Interviewer: The target is a DUF2283 domain-containing protein from a Verrucomicrobiota bacterium.

Target sequence: MKITYDPEVDAAYIYLTEQRGEVTTVKANENVFLDYGAADELVGIEILDASQVLGFDRAHPRITIDKALAVCAA

Starting nanobody: QVQLQESGGGLVQAGGSLRLSCAASGRTKSVRTTGWFRQAPGKEREFVAAVRRIGGETYYADSVKGRFTISRDNAKNTVFLQMNSLKPEDTAVYYCAGGYNIGYYDDPSKYEYWGKGTQVTVSS

Structure prediction before any mutation:
Amino acid sequence: MKITYDPEVDAAYIYLTEQRGEVTTVKANENVFLDYGAADELVGIEILDASQVLGFDRAHPRITIDKALAVCAA
Amino acid sequence: QVQLQESGGGLVQAGGSLRLSCAASGRTKSVRTTGWFRQAPGKEREFVAAVRRIGGETYYADSVKGRFTISRDNAKNTVFLQMNSLKPEDTAVYYCAGGYNIGYYDDPSKYEYWGKGTQVTVSS
């Protein structure tokens, strides 16, 4: 998985796969686009106005993977 | 709602050049791909070129490769089609189209927004 951020247009893209054929896009809402591959698998997500939608400082973009659930009893 | 406005069409001699512009206004962030299509009298609309907003990847119909160049000015929400070495066969109405697609760029049904078109006439 790769996440890119374009600060010029404030858009983020989440690549769920690196290799892609033709892509069919579904508009989930005004800020979120879902990209599907030929087998109907989700291959990417684009988020517009990403700093506002995801709640980060546009000048200092960061992502945190919360591991509060990392301790699961086995 | 996005509005697309073409400009720059006209009459030119074969071998000449024209530069078309497509200015976008409204909710332009939803336009992920901008394409140019053309329709000659008595023919179906055909794909000419497309460019993605993010990453700037470009795509061309085989009939225009090496002669036409599509580009995007991100600051002005404007896409350009530079047409060089024009031929009488390039005579058509050229349409700017915009959509949220990032695939199927040669399929006009995938584009949400369309301009009114601009006439390009290439005399022999």
């Amino acid at each position: 998985m790769k996440i890119t951020y374009d600060p010029e247009v404030d858009a983020a893209y989440i690549y769920l796969t690196e290799q892609r054929g033709e892509v069919t896009t579904v508009k989930a809402n005004e800020n979120v686009f879902l990209d599907y591959g030929a087998a109907d698998e989700l291959v990417g997500i684009e988020i517009l106005d990403a700093s506002q939608v995801l709640g980060f400082d546009r000048a200092h973009p960061r992502i945190t993977i919360d591991k509060a659930l990392a301790v699961c009893a086995a | 709602q996005v509005q697309l406005q073409e400009s720059g069409g006209g009459l030119v001699q074969a071998g000449g050049s024209l530069r078309l512009s497509c200015a976008a206004s409204g909710r332009t962030k939803s336009v992920r791909t901008t394409g140019w299509f053309r329709q000659a009298p008595g023919k179906e609309r055909e794909f000419v070129a497309a460019v993605r907003r993010i990453g700037g990847e470009t795509y061309y119909a085989d009939s225009v490769k090496g002669r036409f160049t599509i580009s995007r000015d991100n600051a002005k929400n404007t896409v350009f089609l530079q047409m060089n070495s024009l031929k009488p066969e390039d005579t058509a109405v050229y349409y700017c189209a915009g959509g949220y697609n990032i695939g199927y760029y040669d399929d006009p049904s995938k584009y949400e927004y369309w301009g009114k078109g601009t006439q390009v006439t290439v005399s022999s």

Designer: All structures and binding outcomes here are computed by a model, not measured.

Interviewer: Numbering sequentially along each chain, what do the nanobody mutations K29S and Y100W do?

Designer: Together they are predicted to improve binding. In CDR1, position 29 trades a salt bridge with target D49 for contact with V9 and L48, while binder R27 takes up D49 and hydrogen-bonds to target E30's backbone. In CDR3, W100 lays a larger ring against the same target residues, T25, K27 and F33. Neither mutation can be credited alone, and this variant becomes the parent sequence.

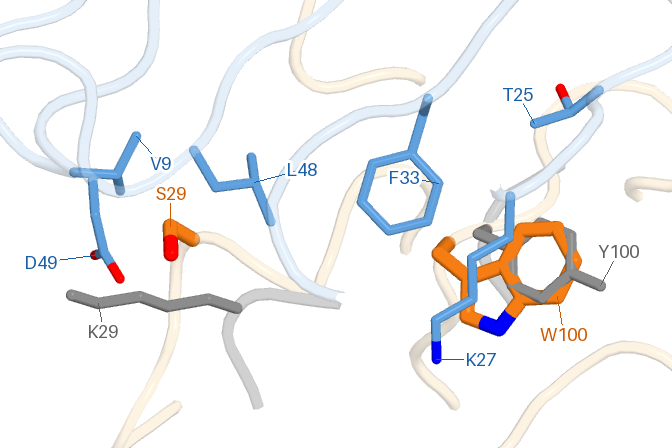
Y100W and K29S near target V9, T25, K27, F33, L48 and D49, with old side chains gray, new ones orange and target residues blue. These views use one predicted model apiece and draw its polar contacts as dashes; the description keeps to bonds found in a majority of the models.

Interviewer: What about G55P in CDR2, with W100Y?

Designer: That variant is predicted to bind more weakly. P55 gains contact with target Y13 and Y15, but the pose changes: Y100 leaves the tryptophan's site for L48 and the backbones of V9 and D49.

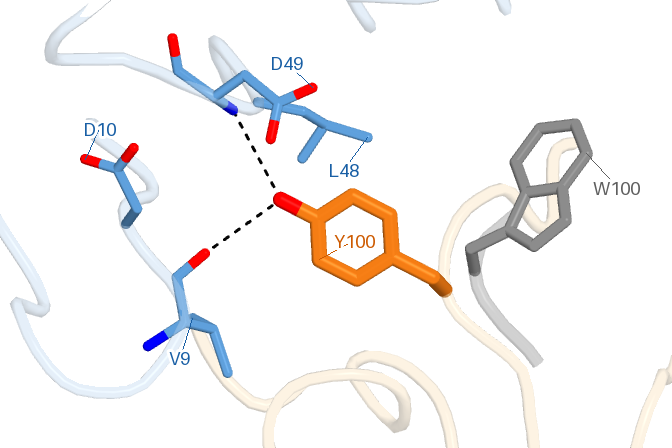
W100Y near target V9, D10, L48 and D49, with the old binder laid onto the new pose.

Interviewer: And R32H with I102K?

Designer: It scores far below the parent sequence, with no reliable docking. Binder R32 normally forms salt bridges with target D35 and E46, which a shorter, mostly neutral histidine probably cannot replace. Lysine also puts a charge where I102 rests against target V23 and D35.

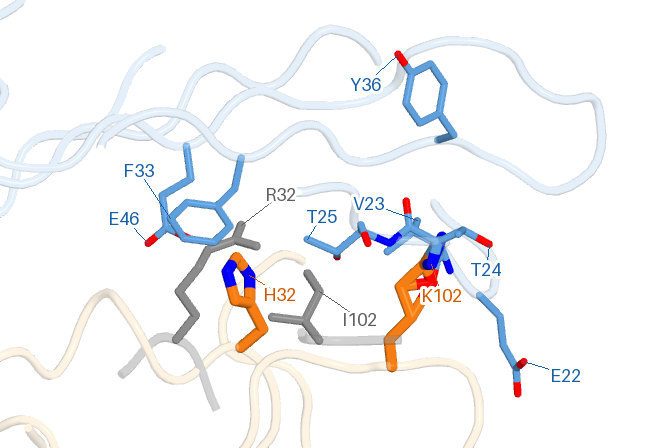
I102K and R32H amid target V23, T25, F33 and E46.

Interviewer: What does R32Y do alone?

Designer: It is predicted to impair binding severely, and the model cannot place the nanobody with confidence. Tyrosine could plausibly touch target F33, as arginine does, but it offers the two acids no positive charge.

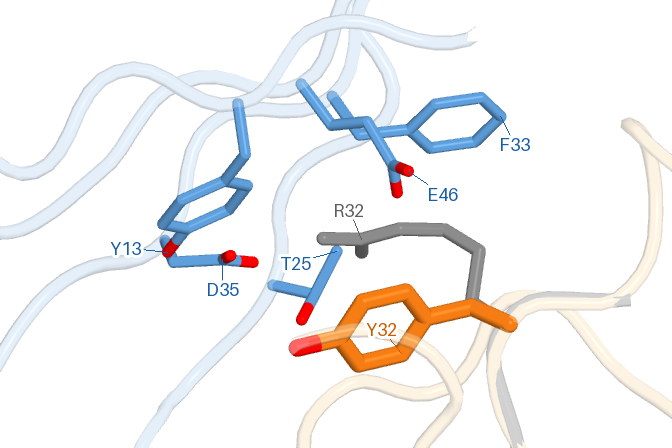
R32Y laid onto the earlier pose, near target F33, D35 and E46.

Interviewer: How about S29W and W100N?

Designer: This pair is predicted to be very harmful, leaving no dependable pose. Tryptophan may crowd the serine's spot by target V9 and L48, while asparagine gives up the broad ring against T25, K27 and F33.

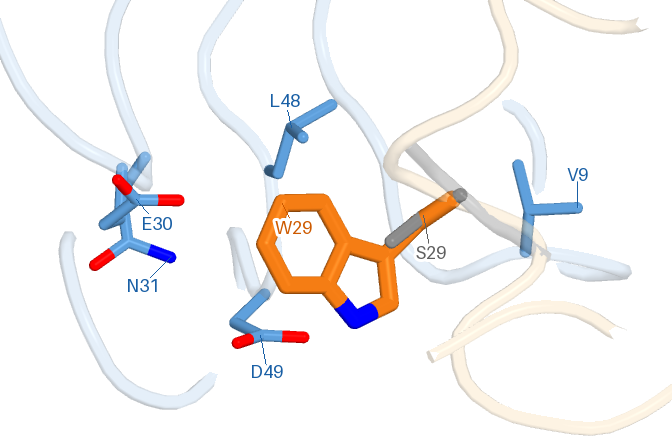
S29W laid onto the earlier pose, near target V9, L48 and D49.

Interviewer: Suppose S29I comes with R53N?

Designer: The variant scores far lower, and its placement is uncertain. In CDR2, asparagine cannot keep R53's salt bridge with target E46. Isoleucine might also fit poorly at 29, but the effects can't be separated.

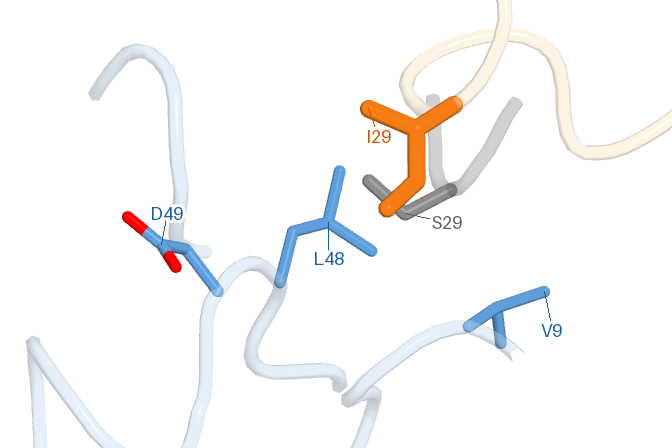
S29I beside target V9, L48 and D49.

Interviewer: What happens with I54A?

Designer: It is predicted to weaken binding. Isoleucine lies against target Y13 and E46, whereas alanine only grazes its neighbors. A few contacts appear elsewhere, but the salt bridges from binder R27 and R53 disappear, suggesting the interface shifts.

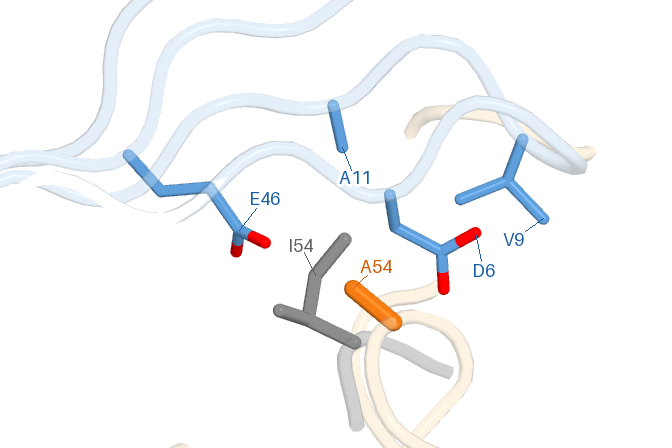
I54A near target D6, V9, A11 and E46, with the old binder laid onto the new pose.

Interviewer: And I54F together with W100I?

Designer: They are predicted to weaken binding greatly, and no trustworthy complex emerges. Phenylalanine adds bulk by target Y13 and E46, while isoleucine removes the flat ring against F33. Either could contribute.

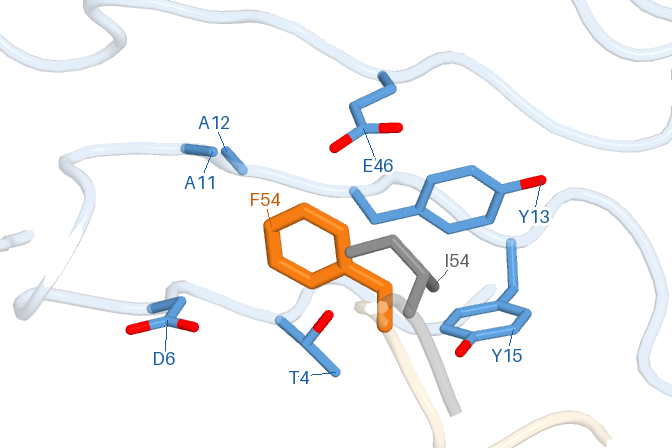
I54F among target D6, A11, Y13, Y15 and E46.

Interviewer: What of R27T with I102N?

Designer: That scores far below the parent sequence too, without a credible pose. Threonine lacks the charge and reach that R27 uses for target D49 and E30, and asparagine makes the contact with target V23 polar.

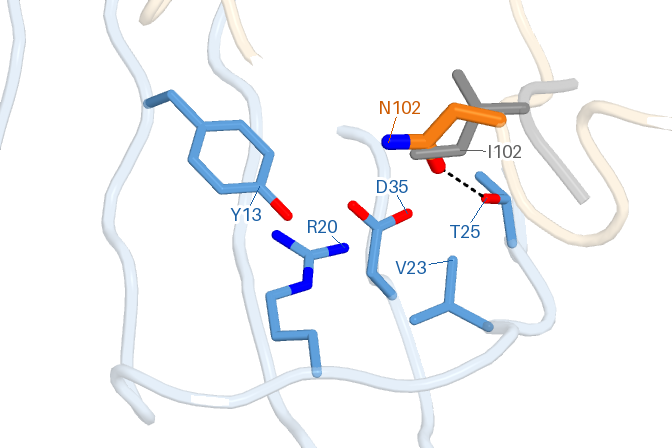
I102N near target V23, T25 and D35.

Interviewer: What does S30I do in CDR1?

Designer: It is predicted to strengthen binding. Serine only brushes target L48, whereas isoleucine settles against both L48 and F33, probably burying more of this hydrophobic patch. The mutation joins the parent sequence.

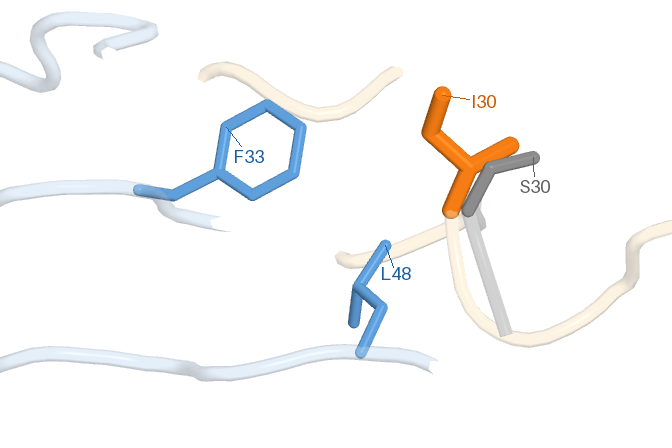
S30I beside target F33 and L48.

Interviewer: How do R27H and R52N fare?

Designer: They are predicted to impair binding. Neither new residue holds a consistent contact. R52 only skims target V23, but R27 hydrogen-bonds to E30 and N31 and pairs with D49, so I suspect that loss matters more. Binder I30 also loses target L48.

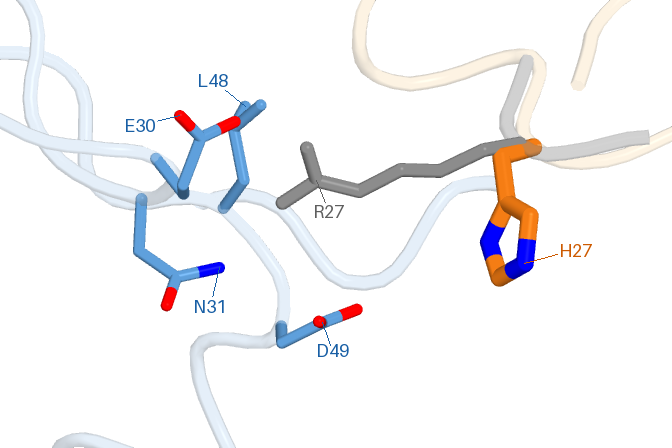
R27H near target E30, N31, L48 and D49.

Interviewer: And R27T with W100L?

Designer: The pair is predicted to be very harmful, with no convincing binding mode. It removes both R27's polar contacts and the ring covering target T25, K27 and F33. Leucine is hydrophobic, but may be too small a substitute.

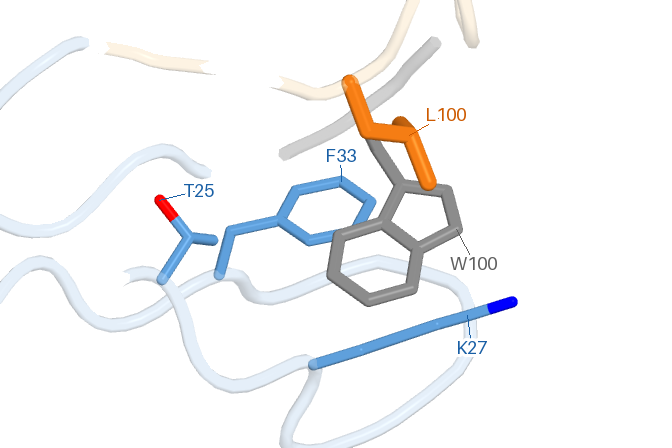
W100L beside target T25, K27 and F33.

Interviewer: What about I54F by itself?

Designer: It is predicted to bind more weakly. Phenylalanine keeps target Y13 and E46 and adds D6, A11 and A12, so the contacts don't explain the decline. Touching more residues need not mean fitting better.

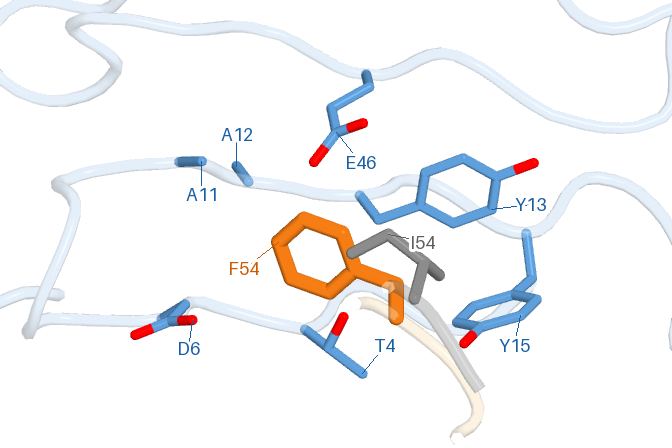
I54F amid target D6, A11, A12, Y13 and E46.

Interviewer: How about R52L and I54V?

Designer: This variant is predicted to bind more tightly and becomes the parent sequence. L52 makes only glancing contact with target R20. V54 nestles against target Y13 and Y15, its backbone hydrogen-bonds to R20, and binder E57 gains a salt bridge with R20. Removing a nearby positive charge may let that target arginine approach, though neither mutation is isolated.

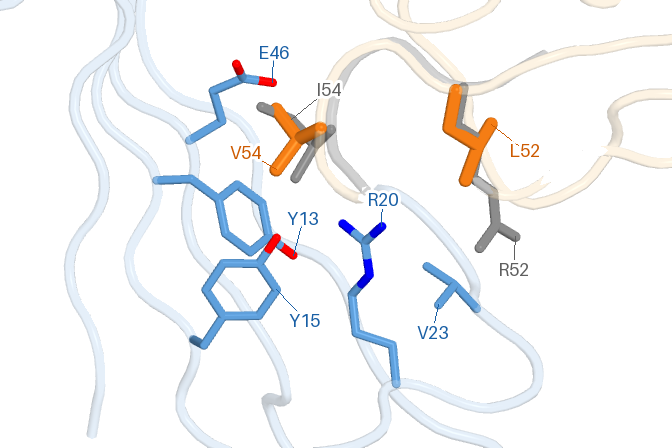
I54V and R52L near target Y13, Y15, R20, V23 and E46.

Interviewer: What follows from V54A?

Designer: It is predicted to be harmless, with no clear gain, so valine stays. Alanine loses target Y15 but keeps Y13 and the backbone bond to R20. That bond needs no particular side chain, which may explain why alanine is tolerated now but wasn't earlier.

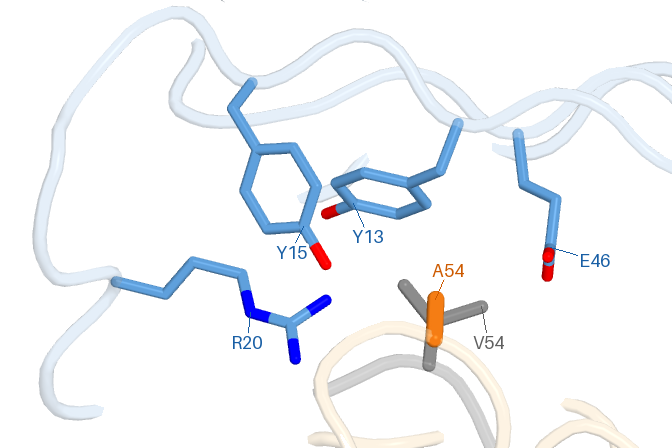
V54A near target Y13, Y15, R20 and E46.

Interviewer: And E57D?

Designer: Predicted binding is essentially unchanged. The shorter acid still forms the salt bridge with target R20, although binder S29 loses contact with L48. The parent sequence keeps glutamate.

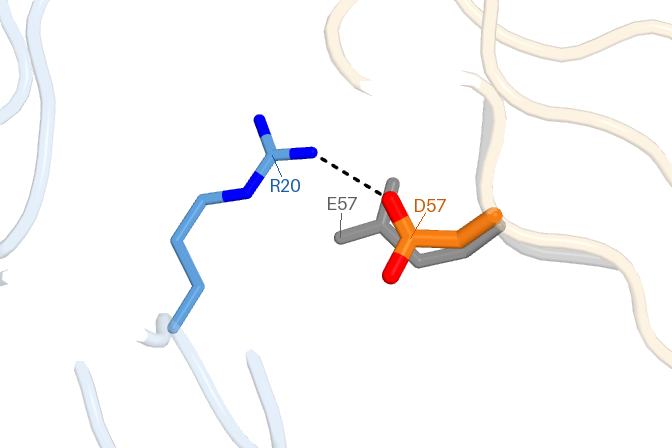
E57D beside target R20.

Interviewer: What if E57D is paired with N101S?

Designer: It scores about level with the parent sequence, so neither mutation is kept. D57 again pairs with target R20, and CDR3 position 101 only grazes T25 either way. V54's backbone bond to R20 disappears with no evident cost.

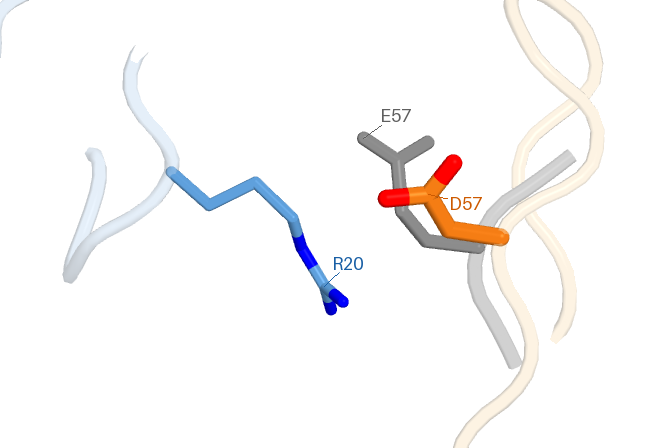
E57D with target R20, in the variant that also carries N101S.

Interviewer: Which design comes out best, and what does this target want?

Designer: The best carries K29S, S30I, R52L, I54V and Y100W. It scores far above the start, though its predicted interface is only moderately confident.

Final sequence: QVQLQESGGGLVQAGGSLRLSCAASGRTSIVRTTGWFRQAPGKEREFVAAVLRVGGETYYADSVKGRFTISRDNAKNTVFLQMNSLKPEDTAVYYCAGGWNIGYYDDPSKYEYWGKGTQVTVSS

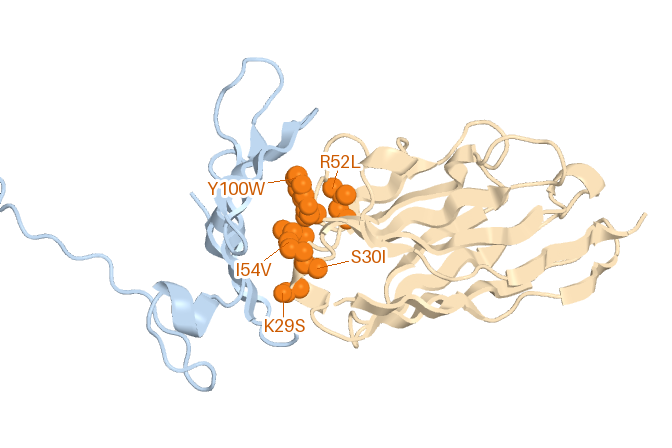
The final complex, with the target pale blue, the binder pale orange and side chains that differ from the start as orange spheres.

The predictions favor arginine at binder position 32, facing target D35 and E46, and a hydrophobic side chain at 30, against F33 and L48. Single mutations support both. Evidence from combined mutations favors W100 over target T25, K27 and F33, I102 against V23, a small residue at 29, R53 paired with E46, and R27 reaching E30 and N31.

In CDR2, they favor L52 alongside a compact residue at 54 by target Y13 and Y15, with either acid at 57 facing R20. They disfavor phenylalanine at 54 and, above all, losing the arginine at 32. Every variant that gives up the aromatic ring at 100 or makes 102 polar also scores far lower, though always with another mutation present.